# A nanobody against an AbiEii/AbiGii family protein, substitution by substitution

The starting design was a nanobody modelled against a nucleotidyl transferase of the AbiEii/AbiGii toxin family, from Eurotiomycetidae. All structures and binding outcomes here were computer predictions, not measurements.

Target: MASPEKKSYLDKRDFEQGLKALDEEMGKNEMIAAFAPIRMITAGGFLAVMYLQSRSSTGDLDYLLEPEWAKDPDIQRPLKEAIFRTGERLFFDTEWANEDVALFVTSSTREELFRKAEEQNIVLFKGENLVLLAAPMEWAVERKIRRIYAVDRGRKAEFDMNDCLAMLKCLRERQDGPLDREYIRTLNVNSFDVLPDHQIMDLIATAYRDKYNEEIFR

Starting design: QVQLVESGGSLVQPGGSLRLSCAASGRGYRTTHIGWFRQAPGKEREFVAAIRLDDGKMNYADSAKGRFTLSRDNTKNTVYLQMNSLKPDDTAVYYCAALAVDTELSYPRYKLYWGQGTQVTVSS

Numbering is sequential along each chain, and residues belong to the binder unless marked as the target's.

The nanobody used both its framework and its CDR loops. H33, F37, A50 and L99 gathered around target F35, while F47 lay against target E30, M31 and A34. In the framework, E44 formed a salt bridge with target R77, as did K65 with target E30. CDR3 stretched across target R39, W69, E111, R115 and E118.

## CDR2 and the CDR3 surface

Round 1 introduced N59W and P108F, and the binder was predicted to attach far less firmly. N59 had hydrogen-bonded to target E30 and rested on target A33 and A34, while P108 had met target E118. Large aromatic rings may have crowded these sites, but the variant had no reliable placement to confirm it.

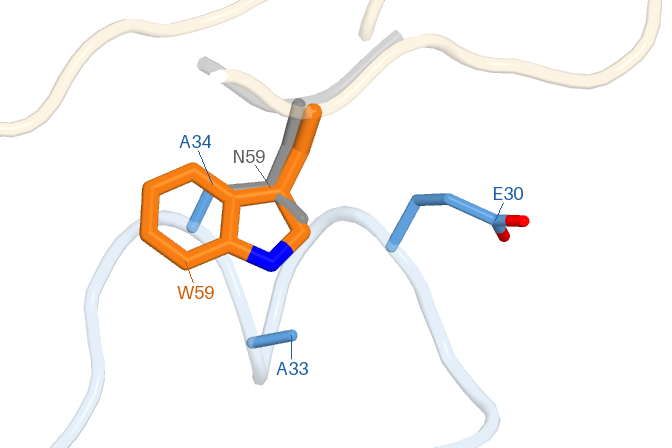
N59W beside target E30, A33 and A34, with the old side chain gray, the new one orange and target residues blue. Dashes in these pictures mark polar contacts in a single prediction; only those that persist from model to model count as bonds in the text.

For Y110I and K111F in round 2, the computed verdict was greatly weakened binding. Y110 had leaned on target R39, and K111 had grazed target E68. The new contacts were uncertain, but removing a ring beside an arginine and a positive charge near a glutamate could each have hurt.

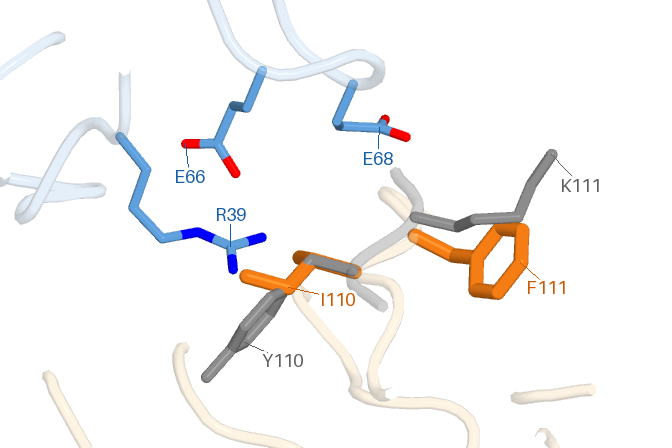
Y110I and K111F with target R39, E66 and E68.

In round 3, K57L with N59D was likely a large setback, leaving no dependable pose. K57 had only brushed target A33. Aspartate kept the shape of N59 but could not donate its hydrogen bond, and its charge may have repelled target E30.

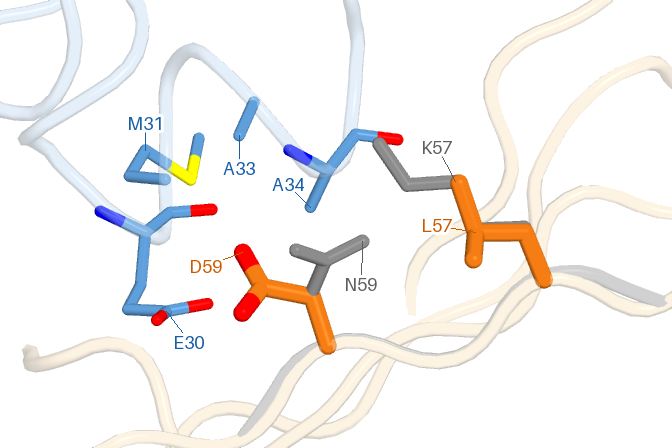
N59D and K57L, overlaid on the earlier pose, near target E30, M31, A33 and A34.

Round 4 assessed L99K, Y107S, Y110D and K111Y, and predicted binding was far weaker than that of the running best. Y107 had covered target R115 and E118, and Y110 target R39, surfaces that small polar residues would struggle to reach. With L99 beside target F35 and K111 also changed, and no trustworthy pose, the cause stayed open.

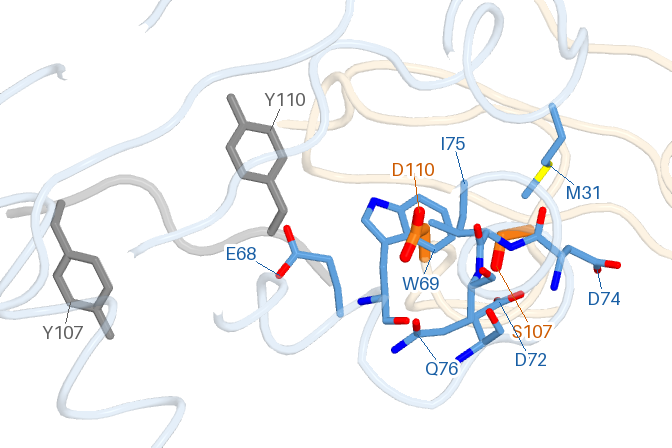
Y107S and Y110D, overlaid on the earlier pose, with target residues including E68, W69, D72 and D74.

Carrying P108F and R109K in round 5, the binder was expected to hold much less firmly. R109 had formed a salt bridge with target E111, and lysine kept the charge with less reach. Either that or the bulk near target E118 could explain why no convincing complex emerged.

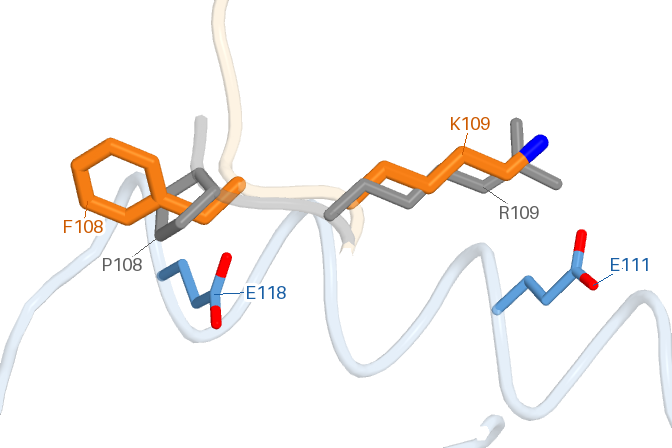
P108F and R109K with target E111 and E118.

Round 6 combined N59F, S106M, Y107F and P108Y, and the prediction was sharply weakened binding, with no clear placement. Phenylalanine could not replace the hydrogen bond from N59 to target E30. The other substitutions reshaped the loop beside target R115, E118 and E119, mostly adding bulk. The starting design remained the running best.

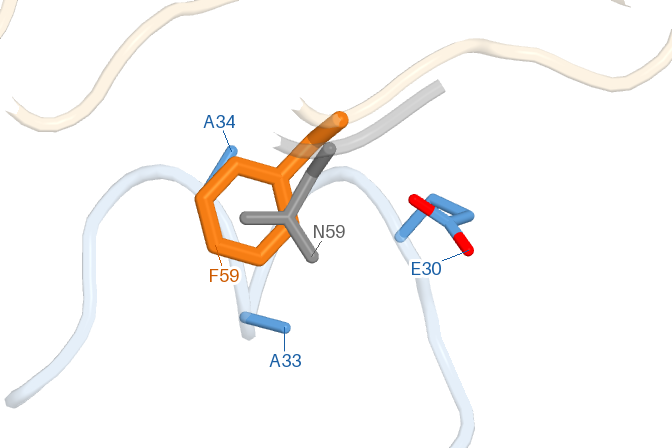
N59F with target E30, A33 and A34.

## Around target F35 and E30

In round 7, L99K with D102N was likely a large improvement. L99 had simply packed against target F35. K99 kept that contact and hydrogen-bonded to the backbone of target F35 and P37, as suits a hydrocarbon stem tipped with an amine. Elsewhere, the Y60 backbone bonded to target E30, and R109 replaced Y107 against target R115.

Position 102 had no lasting contact before or after, so lysine was the more plausible cause, though it was not tested alone and had not rescued round 4. Both substitutions entered the running best.

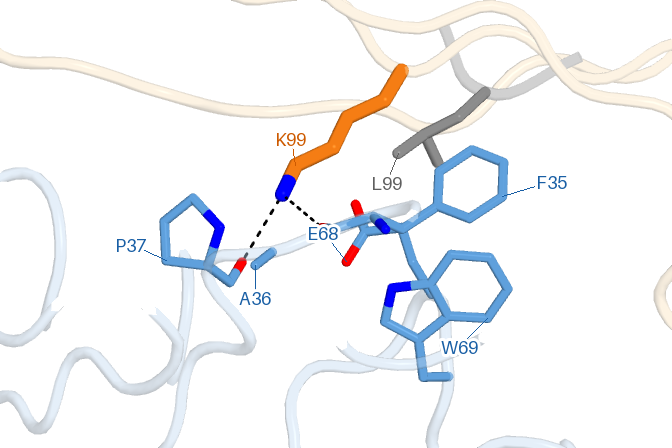
L99K with target F35, A36, P37, E68 and W69.

Round 8 examined N59L, Y107K, R109D and Y110D, and modelled binding fell far below that of the running best. Leucine lacked the amide that had bonded to target E30. R109 had now been paired with target E118, so reversing its charge probably invited repulsion, and both tyrosine rings were gone too. The new contacts could not be read reliably.

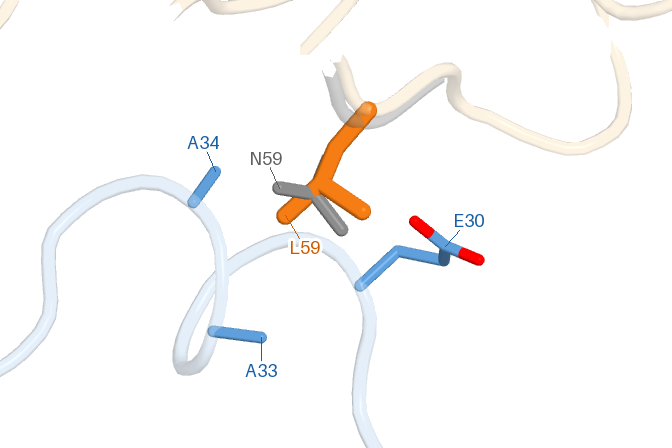
N59L, overlaid on the earlier pose, with target E30, A33 and A34.

With G35D, R52K, N59F and Y107R in round 9, the binder was predicted to attach much more loosely, in no definite orientation. G35 had just reached target F35, an unpromising neighbor for an acid. The other substitutions put at risk the salt bridge from R52 to target E128, the N59 hydrogen bond, and the packing of Y107 against target E118 and E119.

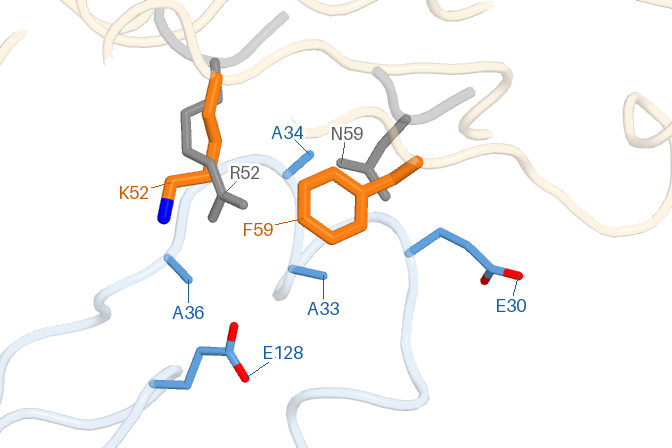
N59F and R52K with target E30, A33, A34, A36 and E128.

For K57T, N59A, R109A and L112I in round 10, the computed call was severely weakened binding. K57 had made no stable contact, while L112 had lain against target E68 and W69. No credible pose resulted, but the alanines removed groups that had engaged target E30 and E118, a plausible cost.

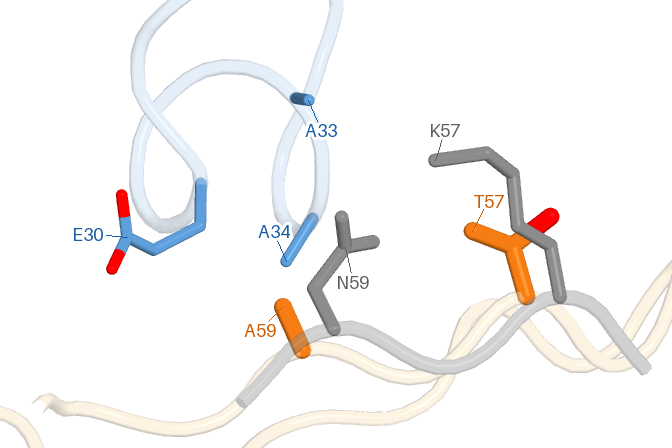
N59A and K57T with target E30, A33 and A34.

## CDR3, from target E118 to F35

In round 11, M58T with P108N was likely a wash. Position 58 made no steady contact either way, and N108 only skimmed target R39 and E118, much as proline had skimmed the latter. R45 gained a salt bridge to target D74 while Y60 lost its bond to target E30, among shifts that may have cancelled out. The running best was unchanged.

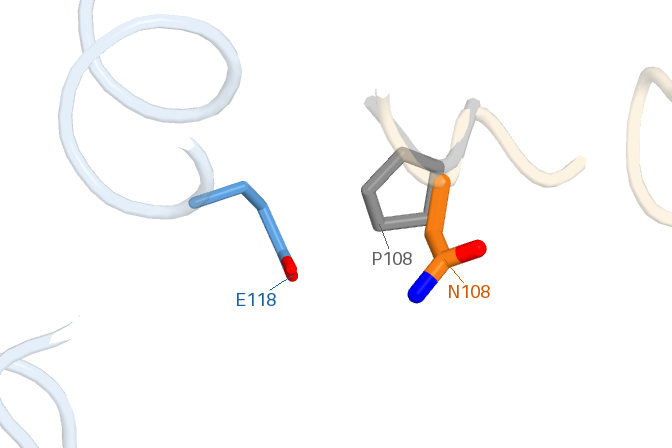
P108N beside target E118, with the old binder overlaid on the new pose.

Round 12 tested K99R and Y107I, and predicted binding was much weaker than that of the running best. R99 still bonded to the backbone of target F35 and gained a salt bridge to target E66. However, it lost the packing on target F35 and the bond to target P37, and brought its charge close to target R39. I107 kept contact with target E119 but not E118. Repulsion and lost packing may both have contributed.

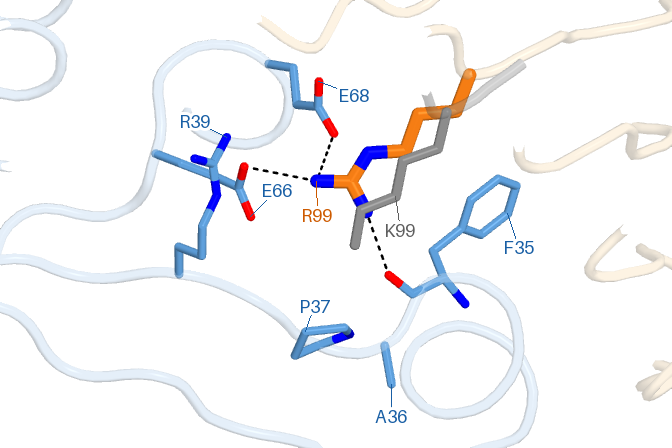
K99R with target F35, A36, P37, R39, E66 and E68.

Carrying D55N, M58T, L105V and P108N in round 13, the binder was predicted to attach more firmly, and became the running best. Where proline had hardly reached target E118, N108 packed against it and formed both side-chain and backbone hydrogen bonds. Salt bridges appeared from R45 to target D74 and from K99 to target E68, although H33 and Y60 lost hydrogen bonds.

Because M58T and P108N had been neutral in round 11, the gain apparently required D55N, L105V or both. Neither position held a steady target contact, so the contacts did not explain their role.

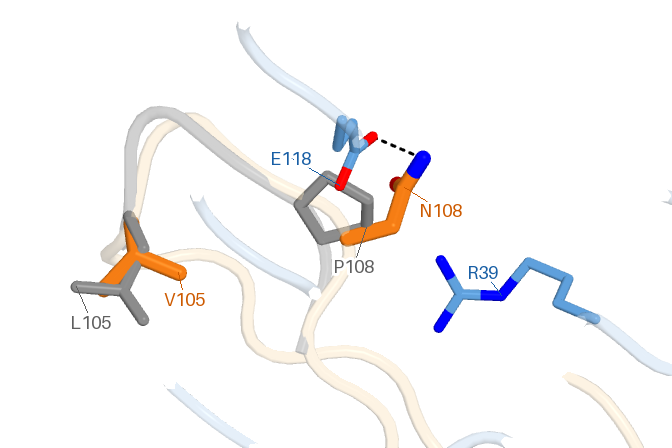
P108N and L105V with target R39 and E118, the old binder overlaid on the new pose.

## CDR2 against the target helix

Round 14 paired A50E with R109Y, and the forecast was greatly weakened binding, without a settled pose. A50 had sat against target F35, where a larger, charged residue would probably be hard to bury. Tyrosine also could not maintain the salt bridge that R109 had again been making with target E111.

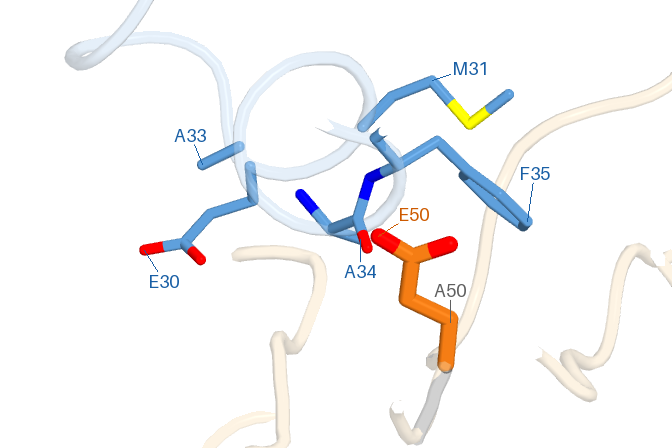
A50E, overlaid on the earlier pose, with target E30, M31, A33, A34 and F35.

In round 15, A50M with N59R was likely a major setback. M50 touched target A34 as well as F35, but R59 retained only the contact with target A33, giving up the hydrogen bond to target E30. F47 lost target M31, and D62 gained a backbone hydrogen bond to target E30 while bringing like charges together. The longer side chains may have shifted the binder on the helix.

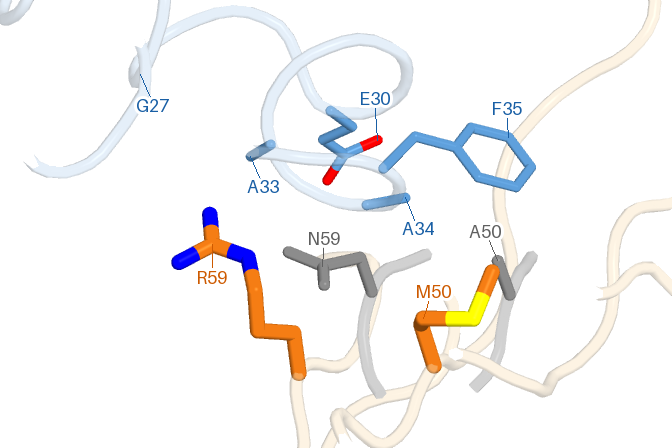
N59R and A50M with target G27, E30, A33, A34 and F35.

## The whole interface

The best design came from round 13 and carried D55N, M58T, L99K, D102N, L105V and P108N. It was predicted to bind far better than the start, with a confidently modelled interface.

Final design: QVQLVESGGSLVQPGGSLRLSCAASGRGYRTTHIGWFRQAPGKEREFVAAIRLDNGKTNYADSAKGRFTLSRDNTKNTVYLQMNSLKPDDTAVYYCAAKAVNTEVSYNRYKLYWGQGTQVTVSS

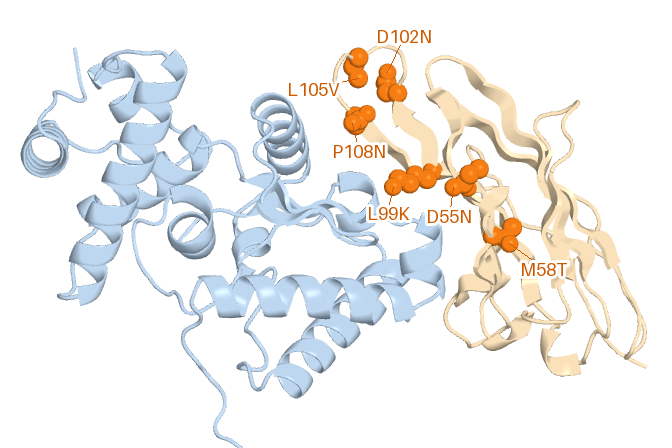
The final complex, with the target pale blue, the binder pale orange and side chains that differ from the start as orange spheres.

The predictions favored enclosing target F35 with H33, F37, a small residue at 50 and lysine at 99, which could pack while reaching polar partners. They favored asparagine at 59 beside target E30, supported by F47 and K65, and complementary framework charges at E44 and R45. Along CDR3, the preferred arrangement was tyrosine at 107 and 110, arginine at 109 near the target's glutamates, leucine at 112 against target W69, and a compact residue at 108, where asparagine could bond to target E118.

They disfavored variants that replaced N59, R109 or either tyrosine, enlarged A50, put an aromatic ring at 108 or arginine at 99, or placed acids beside target F35 or E30. Since every round changed several residues together, these preferences for individual positions remained inferences.